Client: The target is 4a-hydroxytetrahydrobiopterin dehydratase from Burkholderiales: MNAPHTSCDQHARVPVLDITAIATHLNRVPQWKIEDERLTRSFHFSTAAEAAVFVNRVAAMAESCNHHPRVDWWKRDVTLELYTHKSNGLTVRDFEFAETCDPLSEAIA

The starting binder is a nanobody, numbered sequentially along its chain: DVQLVESGGGLVQPGGSLRLSCAASESTLSGYIMAWYRQGPGEQRELVAVITITENPLYADSVKGRFTISRDNAKNMVYLLMSNLRPEDTAVYYCNRLKGEPWGQGTQVTVSS

Predicted structure:
């Protein structure tokens, strides 16, 4: 059963999170970290074909949500970096995107 | 009762360094997001630095690049390394769980020539 991810495409503007809120949200995505003020995670797949499937699903979700991570794909590794450029900071949209990416990667394995 | 004890404060010249320590007497800190706060004269207590359960640090803009928060779960300790100290860093420093209570006595940091 697949839940739609339309909730991530609801509002035009969200505020920049303060560090208390960021720390709280990081607990819900323990495999993600903050590097250079970006919410970042690297994913490793058994094959490059599986990595390509993941990149496609991330791209489709990015278009649906109008929220686009930086995607760095090399062989079987994909690194995502999330940031809300319009707000000039991290927002709940970045964390919601991250939360959705985790099960997408698990479904491919 | 959980008691957090801050130490390592003192008088230091501008540009100097101090290392603050935070210890808990009756509970393990490793399961909590830990933070350092400070309160200057006549000011509200403000958040300075946070360290997550997975040791990911976050800093207020005013101290970024100068302060380093860390934790040693084996020793049940949290630290704040303060470098390139400025007079405006003068405050009582407290550690706590993020949004936690109660507060300890804190440790005074005074940056003065």
């Amino acid at each position: 059963m697949n839940a739609p991810h339309t909730s991530c495409d609801q509002h035009a503007r969200v505020p920049v999170l303060d560090i208390t809120a960021i720390a709280t949200h990081l607990n819900r995505v323990p495999q993600w970290k903050i590097e250079d003020e970006r919410l970042t995670r690297s994913f490793h797949f058994s094959t490059a074909a599986e990595a390509a499937v993941f990149v496609n699903r991330v791209a489709a979700m990015a278009e649906s949500c109008n929220h686009h991570p930086r995607v760095d794909w090399w062989k079987r590794d994909v690194t995502l970096e999330l940031y809300t450029h319009k707000s000039n900071g991290l927002t709940v949209r970045d964390f919601e995107f991250a939360e959705t990416c985790d099960p997408l990667s698990e479904a491919i394995a | 009762d959980v008691q957090l004890v801050e130490s390592g404060g003192g008088l230091v010249q501008p540009g100097g360094s101090l290392r603050l320590s935070c210890a808990a007497s009756e509970s393990t800190l490793s399961g909590y997001i830990m933070a350092w706060y400070r309160q200057g004269p006549g000011e509200q207590r403000e958040l300075v630095a946070v360290i997550t359960i997975t040791e990911n640090p976050l800093y207020a803009d005013s101290v970024k690049g100068r302060f380093t928060i860390s934790r040693d779960n084996a020793k049940n300790m949290v630290y704040l390394l303060m470098s390139n100290l400025r007079p405006e860093d003068t405050a009582v420093y407290y550690c706590n769980r993020l949004k936690g209570e109660p507060w300890g006595q804190g440790t005074q940091v005074t940056v003065s020539s």

Where does it sit?

Consultant: All structures and outcomes here are computed, and none is measured. The site is a target helix carrying Ile19, Thr20, Ile22, Ala23, Thr24, Leu26 and Asn27, then loop residues Pro30 and Trp32 and strand residues Lys33 and Ile34.

The binder's Ile33, in CDR1, rests on target Ala23 and Asn27, and its framework Leu47 meets Ile19. In CDR2, Asn56 touches target Lys33, while Leu58 covers Ile19, Ile22, Ala23 and Ile34. CDR3's Leu98 and Lys99 lie against target Thr20.

Client: What happens if the binder changes tyrosine 32 to phenylalanine, threonine 52 to isoleucine and isoleucine 53 to threonine?

Consultant: Predicted binding is stronger, and this becomes the current lead. In CDR2, Ile52 packs against target Ala23, Leu26 and Asn27, where threonine only grazed the first two. Thr53 turns a glancing contact with Asn27 into packing and hydrogen bonds through backbone and side chain. Binder Asn56 also gains a bond to the target's Trp32 backbone. Binder position 32 makes no steady contact either way, so the CDR2 changes probably matter most.

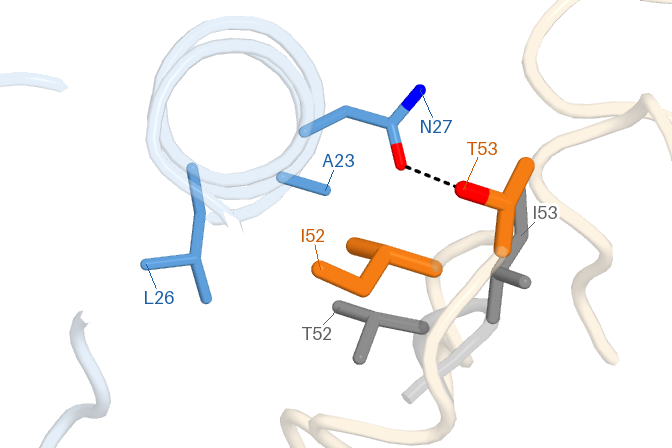
Threonine 52 to isoleucine and isoleucine 53 to threonine beside target Ala23, Leu26 and Asn27, with old side chains gray, new ones orange and target residues blue. In every panel, a dashed line is a polar contact in that particular model; the text follows the consensus of the predictions, so the two can differ.

Client: And threonine 54 to asparagine?

Consultant: It underperforms in silico. Thr54, in CDR2, rests on target Pro30, but the candidate has no reliable pose to explain the decline.

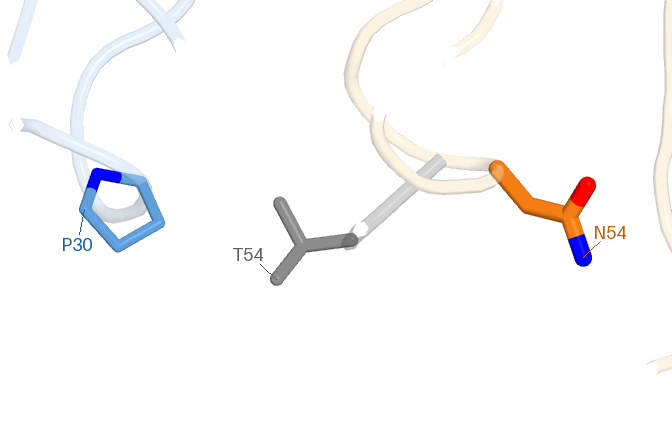
Threonine 54 to asparagine near target Pro30, overlaid on the earlier pose.

Client: What about threonine 53 to glutamate, threonine 54 to asparagine and asparagine 56 to glutamine together?

Consultant: This scores far above the current lead and replaces it. Gln56 keeps the Leu26 contact and Trp32 backbone bond, packs on target Lys33 and bonds to the Ile34 backbone, plausibly through its longer reach. Asn54 hydrogen-bonds to the target's Pro30 backbone, and binder Leu58 picks up Leu26. Glu53 loses the side-chain bond to Asn27. Since Asn54 alone underperforms, its value seems to depend on its neighbours.

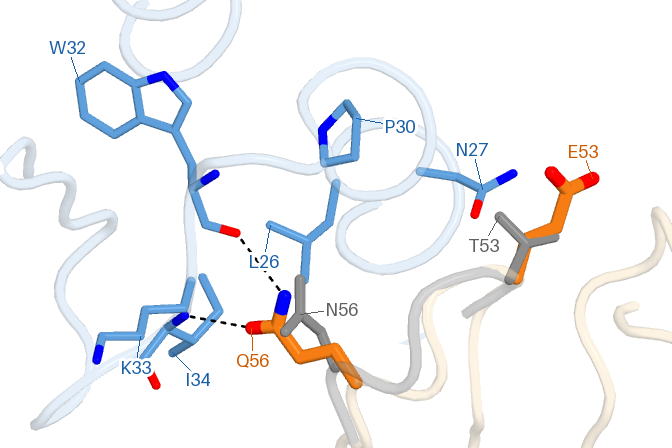
Asparagine 56 to glutamine and threonine 53 to glutamate, with target Leu26, Asn27, Trp32, Lys33 and Ile34.

Client: Glutamate 53 to alanine, asparagine 54 to alanine and lysine 99 to glycine?

Consultant: Predicted binding is much weaker. Ala53 keeps its backbone bond to target Asn27 but loses the packing, Ala54 cannot bond to Pro30 through its side chain, and Gly99 lets go of Thr20. The cost may be shared.

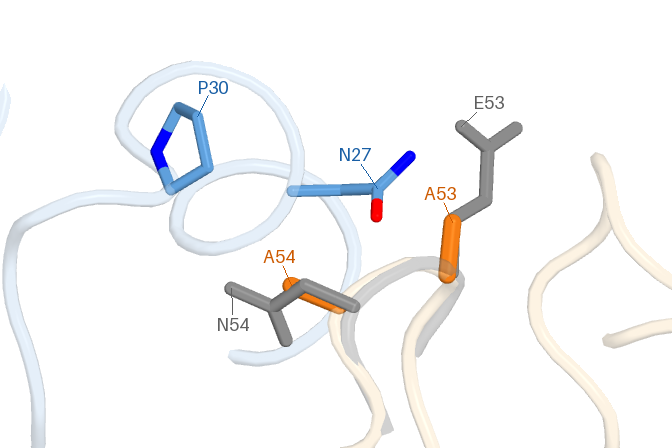
Glutamate 53 to alanine and asparagine 54 to alanine beside target Asn27 and Pro30.

Client: How do glutamine 56 to asparagine, leucine 58 to glutamate and tyrosine 59 to glycine fare?

Consultant: They are predicted to impair binding severely, and no dependable pose emerges. Glutamate would put a charge on the target's hydrophobic patch, a likely penalty. Asparagine shortens position 56, and glycine removes a CDR2 ring that just brushes target Ile19.

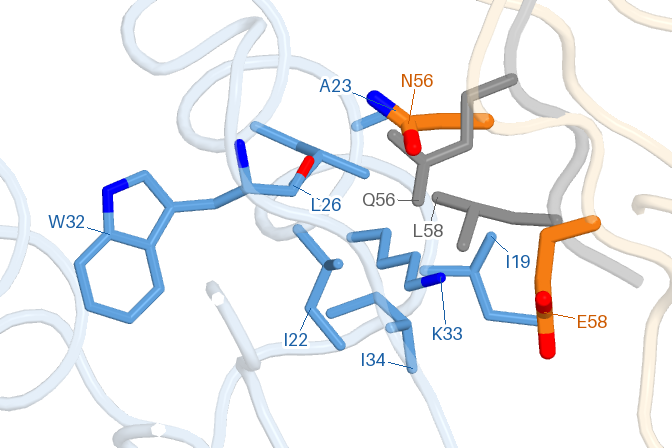
Leucine 58 to glutamate and glutamine 56 to asparagine, overlaid on the earlier pose near target Ile19, Ile22, Leu26 and Ile34.

Client: Isoleucine 52 to threonine, glutamate 53 to glycine and glutamate 55 to glycine?

Consultant: The candidate scores about level, so the current lead stays. Thr52 retains only target Leu26, Gly53 only its backbone bond to Asn27, and Leu58 loses Ile34. Position 55 has no steady contact either way. A new backbone bond from binder Gly31 to Asn27 may compensate.

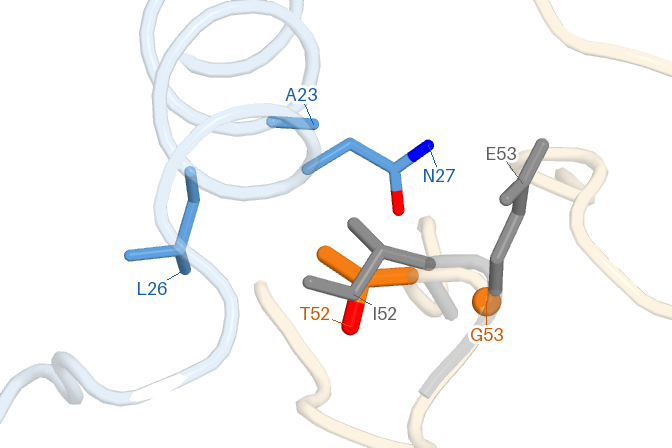
Isoleucine 52 to threonine and glutamate 53 to glycine beside target Ala23, Leu26 and Asn27.

Client: What of the binder's isoleucine 33 to aspartate, leucine 58 to isoleucine and leucine 98 to threonine?

Consultant: It scores far below the current lead, with its placement uncertain. Aspartate brings charge next to target Ala23, isoleucine reshapes the side chain covering the hydrophobic patch, and threonine offers Thr20 less to pack against. Any could contribute.

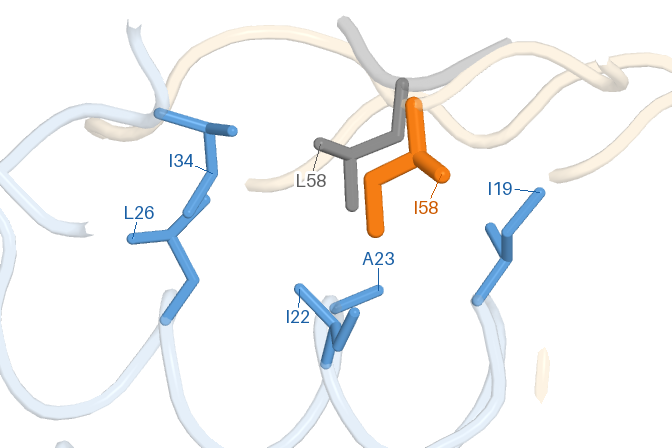
Leucine 58 to isoleucine, overlaid on the earlier pose beside target Ile19, Ile22, Ala23, Leu26 and Ile34.

Client: And leucine 58 to tyrosine alone?

Consultant: Predicted binding is far weaker, and the model cannot place the binder with confidence. Leucine fits among target Ile19, Ile22, Ala23, Leu26 and Ile34, where a large ring with a hydroxyl probably does not.

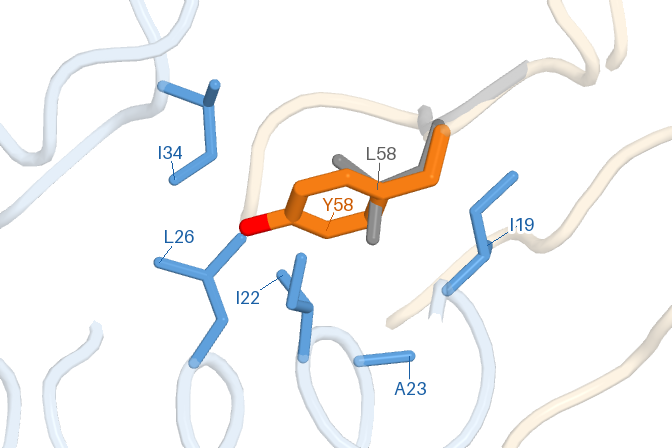
Leucine 58 to tyrosine, overlaid on the earlier pose among target Ile19, Ile22, Leu26 and Ile34.

Client: Glutamine 56 to tyrosine?

Consultant: That underperforms in silico. Tyrosine still packs on target Leu26 and Lys33 and bonds to the Ile34 backbone, but the Trp32 bond goes, as does Leu58's contact with Ile34. Glutamine's amide, both donor and acceptor, seems better matched to this exposed backbone.

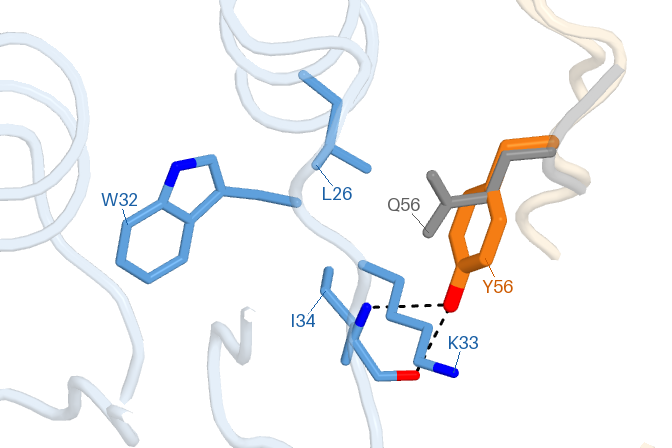
Glutamine 56 to tyrosine beside target Leu26, Trp32, Lys33 and Ile34.

Client: What does glutamate 53 to threonine do?

Consultant: It is predicted to improve binding and becomes the current lead. Threonine keeps the packing and backbone bond to target Asn27 and restores the side-chain hydrogen bond. Its short hydroxyl-bearing side chain appears well placed for that amide.

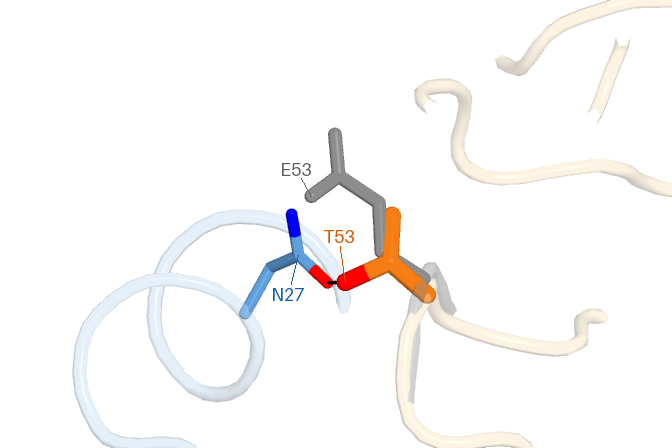
Glutamate 53 to threonine beside target Asn27.

Client: Threonine 53 to asparagine, tyrosine 59 to tryptophan and leucine 98 to lysine?

Consultant: The candidate underperforms badly in silico and has no trustworthy pose. It removes the hydroxyl facing target Asn27, adds bulk near Ile19 and puts charge by Thr20. Their effects cannot be separated.

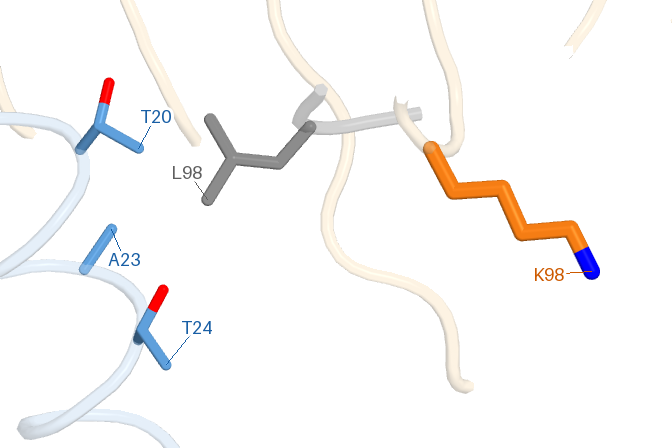
Leucine 98 to lysine, overlaid on the earlier pose near target Thr20, Ala23 and Thr24.

Client: How about isoleucine 52 to threonine, asparagine 54 to aspartate and lysine 99 to leucine?

Consultant: Predicted binding is much weaker. Thr52 holds only target Leu26, and neighbouring Thr53 loses its packing and backbone bond to Asn27. Asp54 loses the Pro30 bond, presumably because it has no donor for a backbone carbonyl. Leu99 still meets Thr20, which points toward CDR2.

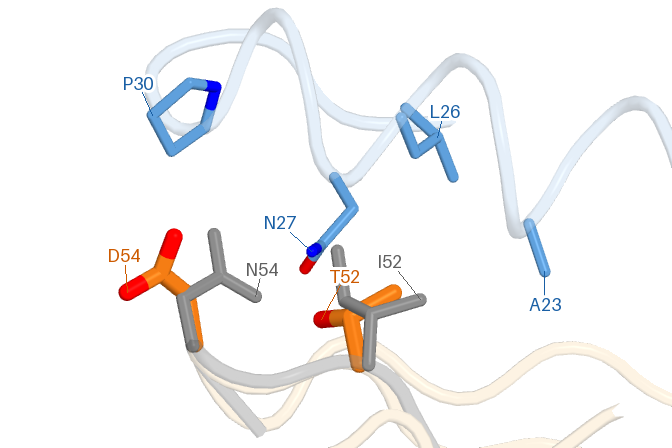
Isoleucine 52 to threonine and asparagine 54 to aspartate, with target Ala23, Leu26, Asn27 and Pro30.

Client: The binder's isoleucine 33 to leucine, asparagine 54 to glycine and leucine 98 to alanine?

Consultant: These score well below the current lead, leaving the pose unresolved. Glycine removes the amide that bonds to target Pro30, alanine shrinks the side chain at Thr20, and leucine may fit Ala23 and Asn27 differently.

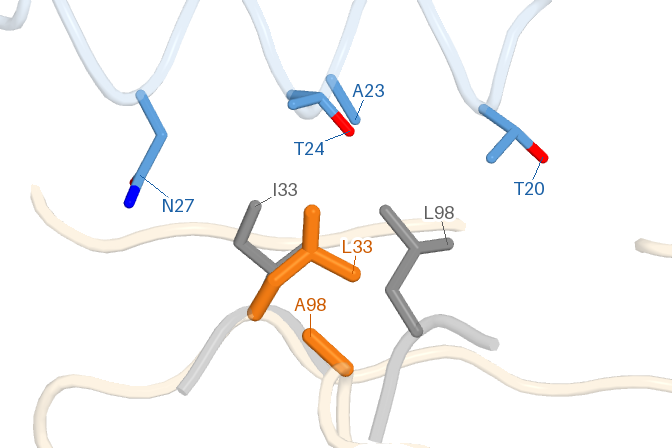
Isoleucine 33 to leucine and leucine 98 to alanine, overlaid on the earlier pose near target Thr20, Ala23, Thr24 and Asn27.

Client: Valine 50 to tyrosine, isoleucine 52 to methionine and leucine 98 to asparagine?

Consultant: They are predicted to impair binding greatly, with no settled pose. Val50, in CDR2, and Ile52 both rest on target Ala23, so larger side chains may crowd the helix. Asparagine also makes the residue facing Thr20 polar.

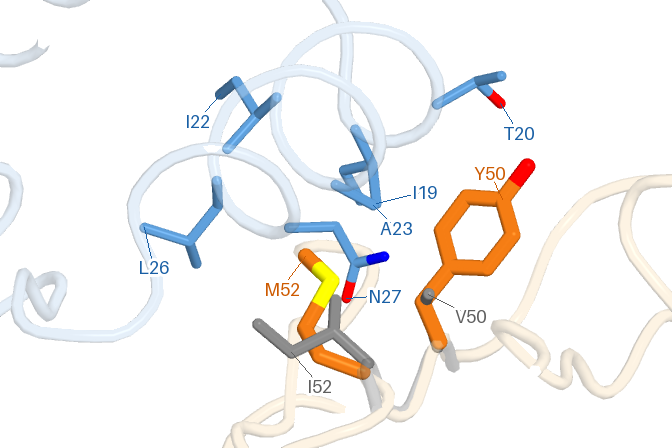
Isoleucine 52 to methionine and valine 50 to tyrosine, overlaid on the earlier pose near target Ile19, Ala23, Leu26 and Asn27.

Client: What about the binder's isoleucine 33 to valine, threonine 53 to tyrosine and glutamine 56 to aspartate?

Consultant: This underperforms by a wide margin in silico, and its position is unclear. Valine trims the packing surface for target Ala23, tyrosine may crowd Asn27, and aspartate lacks glutamine's reach and donor group for the Trp32 and Ile34 backbone.

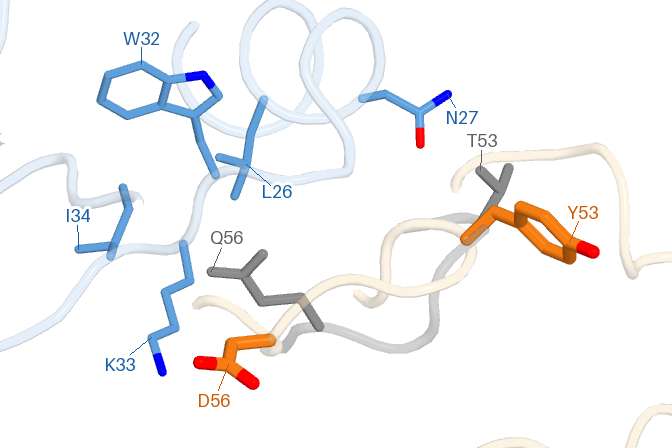
Glutamine 56 to aspartate and threonine 53 to tyrosine, overlaid on the earlier pose near target Asn27, Trp32 and Ile34.

Client: Isoleucine 52 to asparagine, glutamine 56 to methionine and leucine 58 to tyrosine?

Consultant: Predicted binding is far weaker, without a convincing pose. Tyr58 is very costly alone and may suffice to explain it. Methionine also removes the amide facing the target backbone, and asparagine puts a polar group by Ala23 and Leu26.

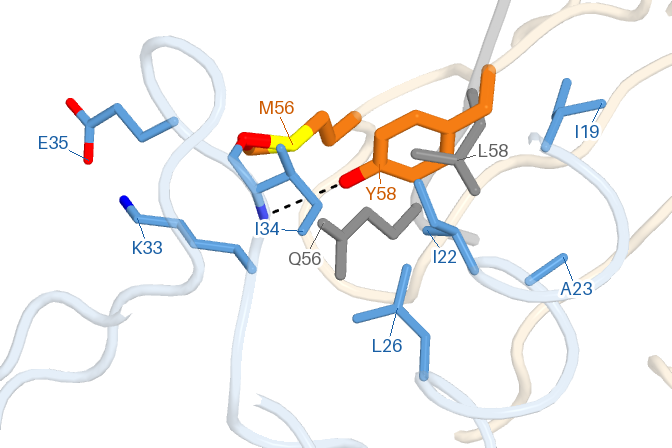
Leucine 58 to tyrosine and glutamine 56 to methionine, with target Ile19, Ile22, Leu26, Lys33 and Ile34.

Client: And isoleucine 52 to threonine by itself?

Consultant: It scores below the current lead. The smaller, more polar threonine only skims target Ala23, Leu26 and Asn27, and Asn54's added packing on Pro30 apparently cannot compensate. This suggests that other changes mask the cost in the candidate that scores level.

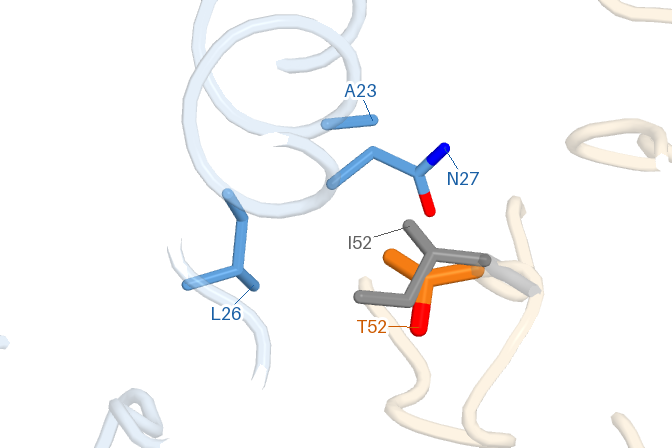
Isoleucine 52 to threonine beside target Ala23, Leu26 and Asn27.

Client: Which design comes out best?

Consultant: The one carrying Phe32, Ile52, Thr53, Asn54 and Gln56. Its predicted binding is far stronger than the start's, with a confidently modelled interface: DVQLVESGGGLVQPGGSLRLSCAASESTLSGFIMAWYRQGPGEQRELVAVIITNEQPLYADSVKGRFTISRDNAKNMVYLLMSNLRPEDTAVYYCNRLKGEPWGQGTQVTVSS

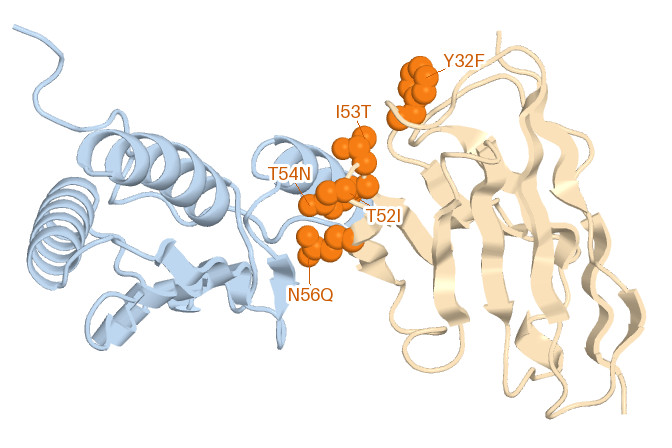
The final complex, with target pale blue, binder pale orange and side chains that differ from the start as orange spheres.

Client: So what does this target want?

Consultant: The predictions favor aliphatic side chains against the helix: binder Leu58 on the patch from Ile19 to Ile34, and Ile52 over Ala23 and Leu26. They favor neutral hydrogen-bonding groups alongside: Thr53 for target Asn27, Gln56 for the Trp32 and Ile34 backbone and, in that company, Asn54 for Pro30. Binder Ile33, Leu47, Val50, Leu98 and Lys99 complete the packing, though none is changed alone.

The clearest things to avoid are tyrosine at 56 or 58, threonine at 52 and glutamate in place of Thr53. Charge at hydrophobic contacts and trimming several contacting side chains also look unfavorable, but only combined changes support that.